# Mutational analysis of an antibody Fv against a Micrococcales toxin

The starting design was a 226-residue antibody Fv, modelled against the toxin component of a Micrococcales toxin-antitoxin system at a site made of strands and neighbouring helices.

Target sequence: MRRLHDSARKHFRRDRLTEAGVLYAAQHSLYQVPLDDEDDPRRWLMLGFDDSGRMLELVVLVFDSGDELIIHAMKARPQYLDLLT

Starting design: VH: QVQLQESGPGLVKPSETLSLTCSISGVDLEDVYFSWIRQSPGKGLEWIGYITYYGFPQYNPSLKSRLTISVDTSKNQFSLKITSVTAADTAVYYCASGGEDYDWALAYWGQGTPVTVSS VL: EIVLTQSPATLSVSPGGRASLSCRASQSVDNYLSWYQQKPGQAPRLVIYGASKRATDISPRFSGSRSGTDFNLTISRMQSGDFAVYFCQQNRIFPYTFGQGTKLEIK

Predicted complex (target, then binder):
Amino acid sequence: MRRLHDSARKHFRRDRLTEAGVLYAAQHSLYQVPLDDEDDPRRWLMLGFDDSGRMLELVVLVFDSGDELIIHAMKARPQYLDLLT
Amino acid sequence: QVQLQESGPGLVKPSETLSLTCSISGVDLEDVYFSWIRQSPGKGLEWIGYITYYGFPQYNPSLKSRLTISVDTSKNQFSLKITSVTAADTAVYYCASGGEDYDWALAYWGQGTPVTVSS
Amino acid sequence: EIVLTQSPATLSVSPGGRASLSCRASQSVDNYLSWYQQKPGQAPRLVIYGASKRATDISPRFSGSRSGTDFNLTISRMQSGDFAVYFCQQNRIFPYTFGQGTKLEIK
């Protein structure tokens, strides 16, 4: 099950994000890299587009159970586009 | 008021490791990324790399094999290590930072710290 | 790697005059081009970001512009504090790069 922690909502007003858009970007992420080695939960950087076509950067906790907790979400820095190519 | 301050030894012997720390205040660490830049007469300004508060680094390919950038959010610090240094690593080293409000340009700089690689 | 070529290497301008500094990118960086001013013994200072936007507390005498891959910094009514070395930097395409600098000196 994928859900948001309150810490992921810090930039919602600034970046005009929605919970649905963030969950969509995580579910359909185009780039994923681990930030930790062999931890449970493991932290991942994920890049994906929301329903309005903006690229989001997300930090997601992935548990051994398969549960996911999004702890950071914001409009992706444009420099991250190079990571998708 | 955003403030950055470099610290570390000014003299490093060849083949040893250059190690610097940048202390940061006056900004929410989640809103910026943290860059290292160096300046030498031979190469001018050279971008070394950056790291985000959640620990995702990007390194200049010319240095990547010798380079580690780390962040310690509990201490509001980020660090630079360059292994196996030579005279070519002699430079003034800056930490710098910026965020979306400046289109990720380097809006905030430390004062710089000179590092000499010499026996 | 994107090369930023600044010209001229040195520019002499009388106080009260106007300076025009050029930075040419080897390929498109969109508007992700910034300009920095550096005085001796000091860190660089952000002057222009996003090709044409002035940083906080930068005089409107400073103006940035873009035409394709050609970028210009213009300083009108030159004051003593404006004589420095100016660098352009791109932060669009990794690795990020600086130009070699233009020294703006008193004529």

Residues were numbered sequentially along each chain. In CDR-H2, heavy-chain Y53, Y54 and F56 covered a largely hydrophobic target surface that included V33, L35, L45, V59, H72, Y80 and L83. Heavy-chain W104 lay against target M74, R77 and Q79, while heavy-chain D28, D31 and E100 formed salt bridges with the target's basic K10, R14 and K75. The light chain met the target helix carrying P78, Q79 and D82.

All structures and binding effects described here, however plausible, were computed rather than measured.

## 1. Heavy-chain D28L, Y33H and T52H

The predicted call for heavy-chain D28L, Y33H and T52H was far worse binding than the starting design. D28 had formed a salt bridge with target K10, Y33 had grazed target R77, and T52 had grazed target R77 and Y80. The variant could not be placed reliably on the target, so the loss could not be traced to any one mutation.

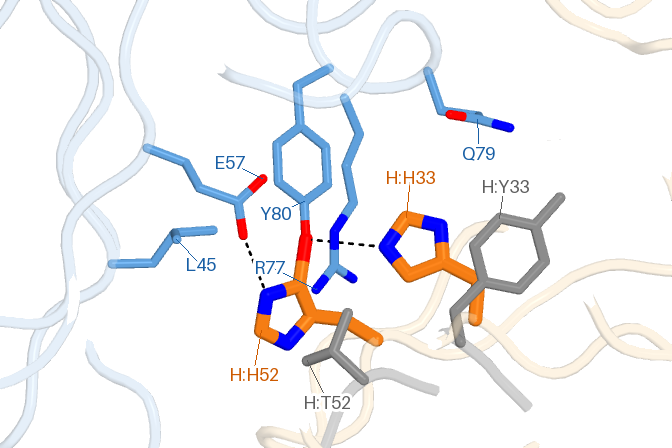
Heavy-chain Y33H and T52H near target E57, R77 and Y80, with old side chains in gray, new ones in orange and target residues in blue. The close-ups each come from a single predicted structure, whose polar contacts are dashed; the discussion ignores those that don't recur across predictions.

## 2. Heavy-chain Y54P

Heavy-chain Y54P was expected to weaken the complex. The tyrosine had rested against target L35, L45, V59 and H72, with hydrogen bonds to E57 and Y80 and a backbone hydrogen bond to R43. Proline kept only the V59 and H72 packing and made backbone hydrogen bonds with target R77 and Y80.

Elsewhere, heavy-chain E30 gained hydrogen bonds to target H11 and H72, but heavy-chain E100 lost its salt bridge with target R14 and heavy-chain W104 left target M74. Proline was probably too short to replace a ring that both covered nonpolar surface and reached polar partners.

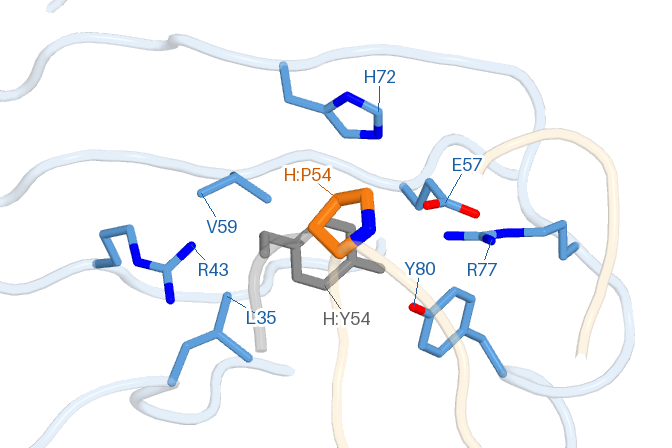
Heavy-chain Y54P with target L35, R43, E57, V59, H72, R77 and Y80.

## 3. Heavy-chain T52D and Q58Y

Compared with the current lead, still the starting design, heavy-chain T52D with Q58Y was predicted to reduce affinity sharply. T52 had only brushed target R77 and Y80, and Q58 target L83. No dependable binding geometry emerged, and these slight contacts did not explain so large a drop.

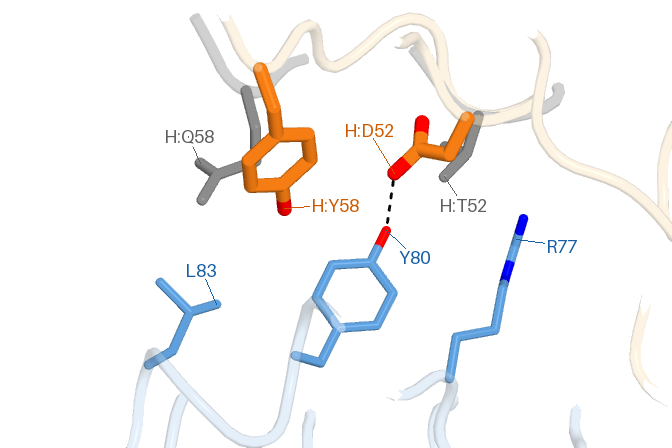
Heavy-chain T52D and Q58Y beside target R77, Y80 and L83.

## 4. Heavy-chain T52Y and Y54H, light-chain F94L

The variant with heavy-chain T52Y and Y54H and light-chain F94L was modelled to bind much less strongly than the current lead. Its position on the target was uncertain. Histidine, smaller and more polar than tyrosine, may have failed to reproduce the packing of Y54 and its reach to target E57. T52 and F94 had made only marginal contacts, but their replacements could also have contributed.

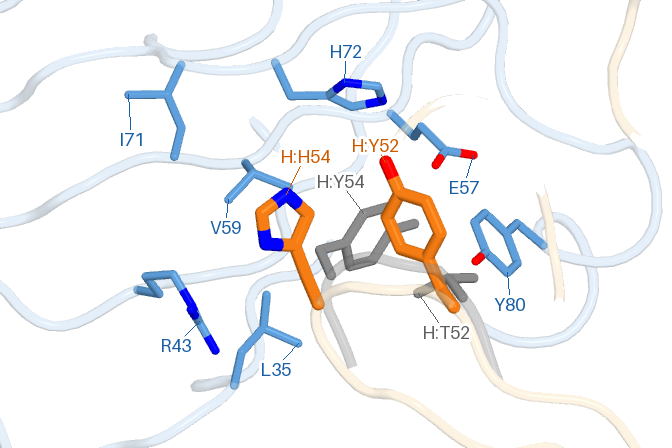
Heavy-chain Y54H and T52Y with target L35, R43, E57, V59, H72 and Y80.

## 5. Light-chain F94P

For light-chain F94P, the computed binding call was greatly weakened relative to the current lead. F94 had only skimmed target D82, and no trustworthy complex was obtained, so contacts did not account for the result. Proline restricts the backbone and may have distorted CDR-L3, particularly next to the existing light-chain P95.

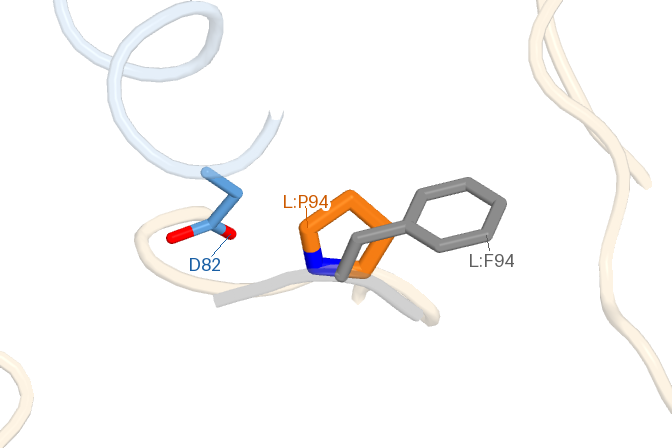
Light-chain F94P, laid onto the earlier design's pose, near target D82.

## 6. Heavy-chain D31Y, Y54Q and E100Q

Heavy-chain D31Y, Y54Q and E100Q drew a prediction of far worse binding. D31 had been salt-bridged to target R14, and E100 to target R14 and K75. The variant removed both charges along with the Y54 ring and had no well-defined binding mode. Lost charge pairing and lost hydrophobic packing were both plausible causes.

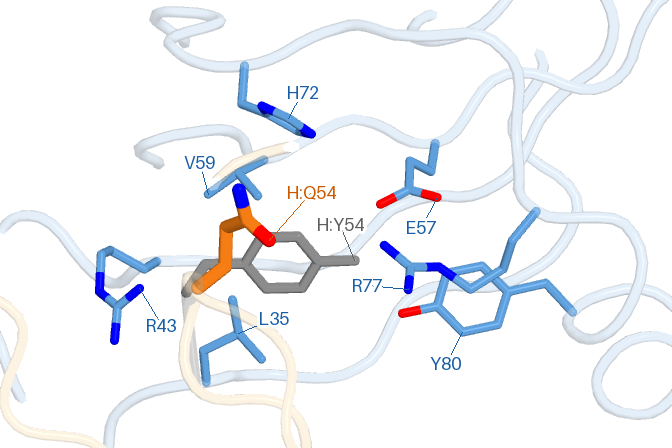
Heavy-chain Y54Q, superimposed on the earlier design's pose, with target L35, E57, V59, H72 and Y80.

## 7. Heavy-chain Y53W, Y54M and E100M

Heavy-chain Y53W, Y54M and E100M were expected to weaken the complex severely. Y53 had packed against and hydrogen-bonded to target H72, but the new contacts could not be established. Methionine could supply neither the hydroxyl of Y54 nor the charge of E100, and tryptophan may have crowded target H72, although these effects were not separated.

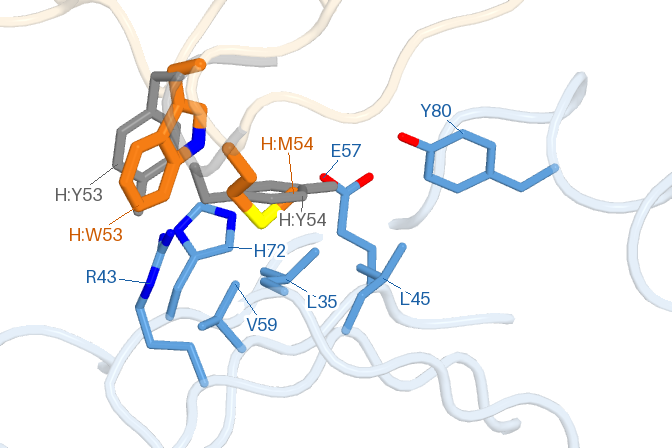
Heavy-chain Y54M and Y53W with target L35, L45, E57, V59 and H72.

## 8. Heavy-chain F56V, light-chain N91D and Y96R

Heavy-chain F56V with light-chain N91D and Y96R was predicted to reduce affinity far below that of the current lead. F56 had spanned target V33, L35, L45, Y80 and L83. N91 had made a backbone hydrogen bond with target Q79, against which Y96 packed. The variant gave no reliable structure of the complex. Valine probably covered less of the hydrophobic patch, and new charges near Q79 may have added a penalty.

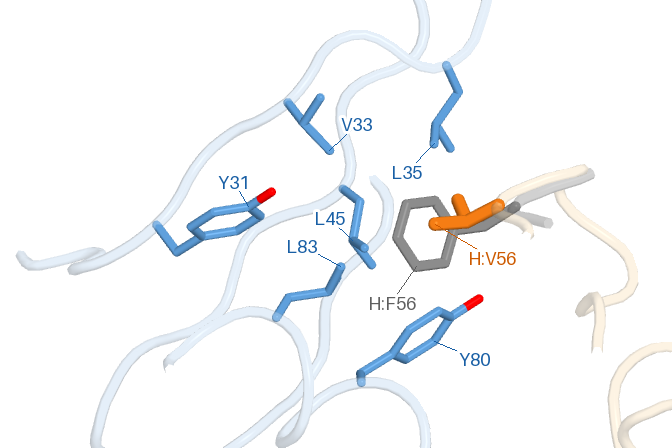
Heavy-chain F56V with target Y31, V33, L35, L45, Y80 and L83.

## 9. Heavy-chain F56I and W104D

With heavy-chain F56I and W104D, the Fv was computed to bind much less strongly than the current lead. Both mutations removed aromatic rings, one from the patch around target L45 and the other from target M74, R77 and Q79. The bound arrangement was unresolved, but reduced packing at either site or both was a likely cause.

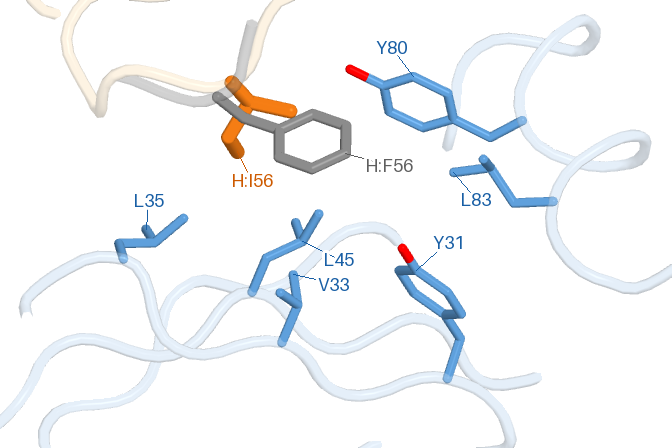
Heavy-chain F56I facing target V33, L35, L45, Y80 and L83.

## 10. Heavy-chain Y33D, light-chain I93L

For heavy-chain Y33D with light-chain I93L, predicted binding was greatly improved, and this variant became the current lead. Where Y33 had merely grazed target R77, D33 formed a salt bridge with it. Light-chain L93, like the isoleucine, scarcely contacted target D82, and heavy-chain D31 lost its salt bridge with target R14. Pairing a carboxylate with the positive R77 was the likeliest source of the gain, although neither mutation was tested alone.

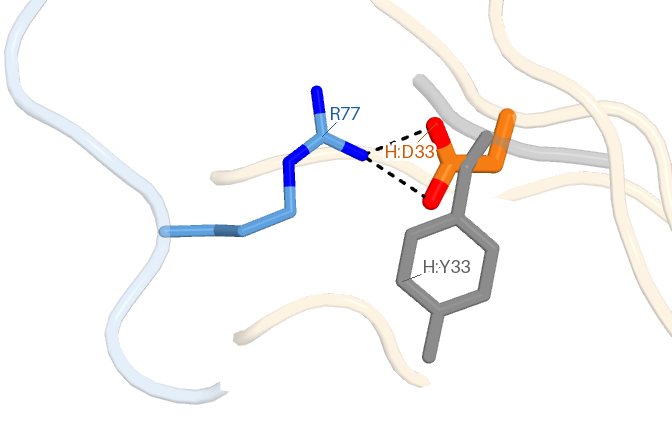
Heavy-chain Y33D beside target R77.

## 11. Heavy-chain Y102V

The computed call for heavy-chain Y102V was essentially no difference, and the mutation was not kept. Neither residue made persistent contact with the target, consistent with a minor role in binding. Heavy-chain E100 no longer sat close to the like-charged target D15, without evident benefit.

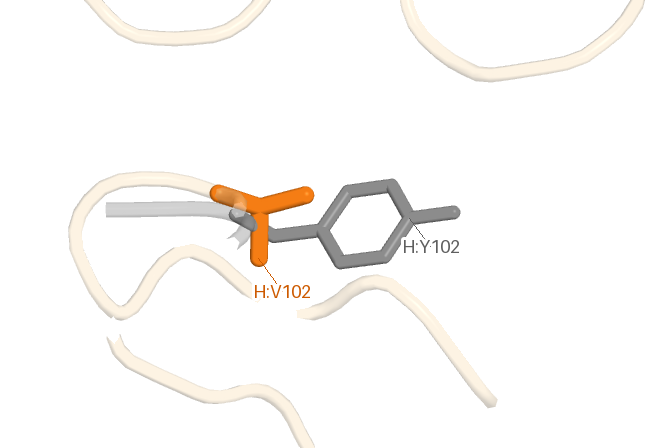
Heavy-chain Y102V, with no target residue near enough to be drawn.

## 12. Heavy-chain F56M

Heavy-chain F56M was expected to weaken the complex and was not retained. Phenylalanine had contacted target V33, L35, L45, Y80 and L83, whereas methionine packed only against L45. This single mutation suggested that the patch favored a broad aromatic ring over hydrophobicity alone, in keeping with the earlier variants containing valine or isoleucine here.

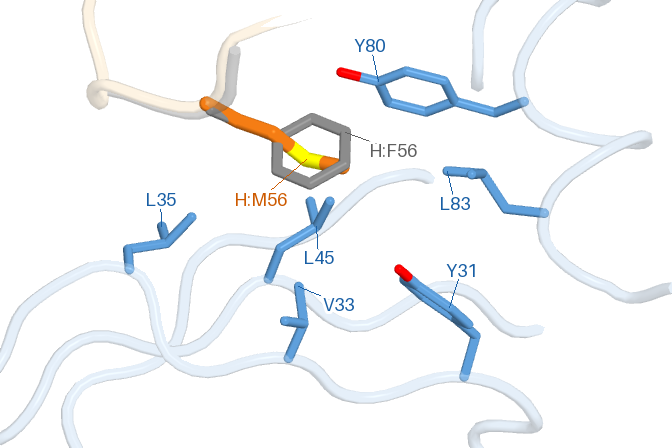
Heavy-chain F56M among target V33, L35, L45, Y80 and L83.

## 13. Heavy-chain D28N and G55L

Compared with the current lead, heavy-chain D28N with G55L was predicted to roughly preserve affinity, and neither was carried forward. N28 gave up the salt bridge with target K10, while L55 only brushed target L35 and R43. Heavy-chain Y53 gained a hydrogen bond to target K10, whereas heavy-chain D31 and Y54 lost theirs to target H11 and R43, respectively. The K10 salt bridge appeared dispensable, though gains and losses may have cancelled.

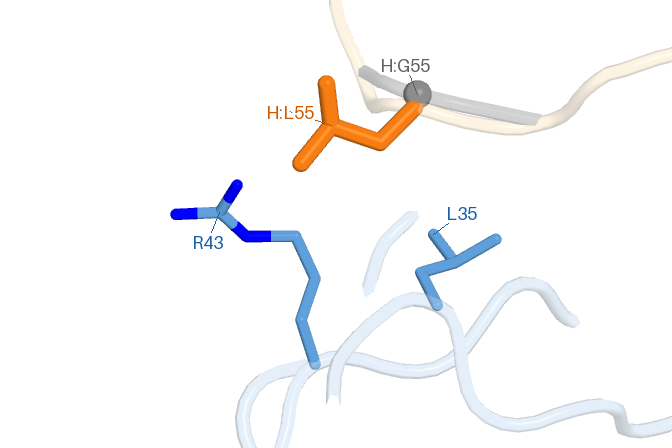
Heavy-chain G55L near target L35 and R43.

## 14. Heavy-chain D31G and Y53N

The heavy-chain D31G and Y53N variant was modelled to bind less strongly than the current lead. G31 lost the hydrogen bond to target H11, and N53 barely reached target H72, where tyrosine had both packed and hydrogen-bonded. The salt bridge between heavy-chain D28 and target K10 also disappeared. The smaller side chains probably left this region less well covered, but their separate effects were unknown.

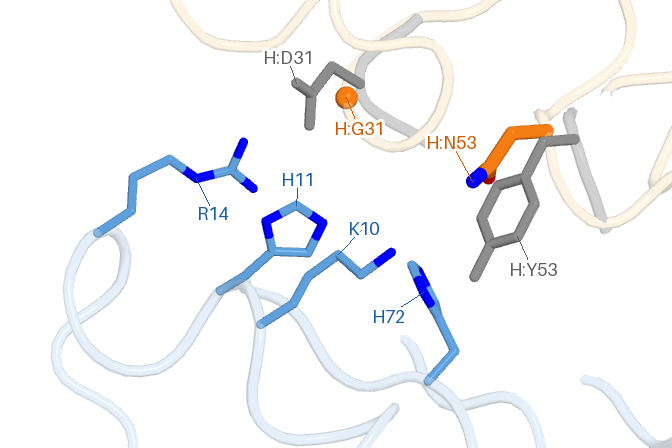
Heavy-chain D31G and Y53N with target K10, H11, R14 and H72.

## 15. Heavy-chain W104Q

For heavy-chain W104Q, predicted binding was weakened relative to the current lead. Tryptophan had lain against target M74 and R77, whereas glutamine only skimmed R77. Heavy-chain D31 and Y54 also lost hydrogen bonds to target H11 and Y80, respectively. Heavy-chain Y50 gained a hydrogen bond to target R77, and light-chain R92 and F94 gained packing on target P78 and Y80, but these apparently did not make up for the large indole ring.

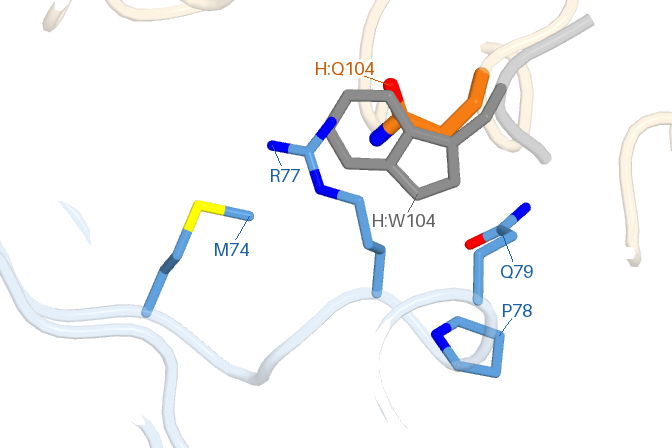
Heavy-chain W104Q with target M74, R77, P78 and Q79.

## 16. Heavy-chain Y53F

Heavy-chain Y53F drew a prediction of better binding and was added to the current lead. Phenylalanine retained the packing against target H72 without the hydrogen bond. The ring therefore seemed to be the useful part, and the hydroxyl's bond may not have repaid the cost of removing it from water.

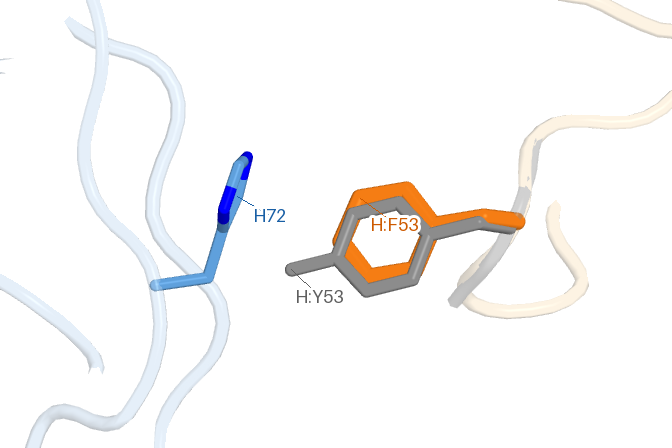
Heavy-chain Y53F beside target H72.

## 17. Heavy-chain Y50E and A105S, light-chain Y96F

Heavy-chain Y50E and A105S with light-chain Y96F were expected to strengthen the complex, and all were kept. Y50 had lightly touched target R77 and Y80, but neither E50 nor S105 made lasting target contact. F96 packed against target Q79 as the tyrosine had. Light-chain F94 gained packing on target Y80, while heavy-chain Y54 lost its hydrogen bond to that residue. A small rearrangement around Y80 may have helped, but the contacts did not clearly explain the gain or single out a mutation.

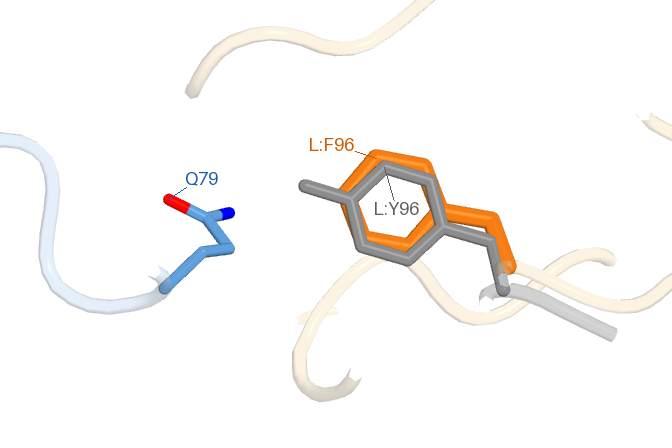
Light-chain Y96F beside target Q79.

## Final design and the target's preferences

The best design overall carried heavy-chain Y33D, Y50E, Y53F and A105S with light-chain I93L and Y96F, and was predicted to bind far better than the starting design.

Final design: VH: QVQLQESGPGLVKPSETLSLTCSISGVDLEDVDFSWIRQSPGKGLEWIGEITFYGFPQYNPSLKSRLTISVDTSKNQFSLKITSVTAADTAVYYCASGGEDYDWSLAYWGQGTPVTVSS VL: EIVLTQSPATLSVSPGGRASLSCRASQSVDNYLSWYQQKPGQAPRLVIYGASKRATDISPRFSGSRSGTDFNLTISRMQSGDFAVYFCQQNRLFPFTFGQGTKLEIK

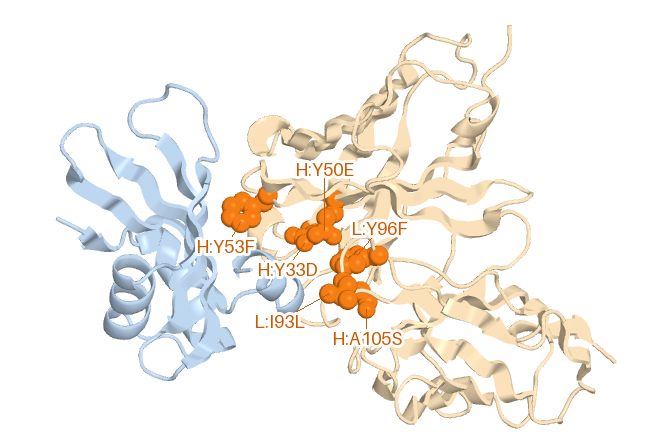
The whole final complex, with the target in pale blue, the binder in pale orange and side chains that differ from the start as orange spheres.

The predictions favored an aromatic core on the heavy chain. This comprised phenylalanine at 53 against target H72, tyrosine at 54 covering target L35, L45 and V59 while bonding to E57, phenylalanine at 56 across the patch formed by target V33, L35, L45, Y80 and L83, and tryptophan at 104 over target M74 and R77. The favored designs also placed aspartate at heavy-chain 33 opposite target R77 and kept aromatic rings at light-chain 94 and 96, by target Q79 and Y80. Heavy-chain 102 tolerated valine, and heavy-chain 28 and 55 tolerated asparagine and leucine together.

The predictions argued against non-aromatic replacements in the core and against proline at light-chain 94. Changes at heavy-chain T52 and removal of the heavy-chain E100 charge also warranted caution, although both were examined only alongside other mutations.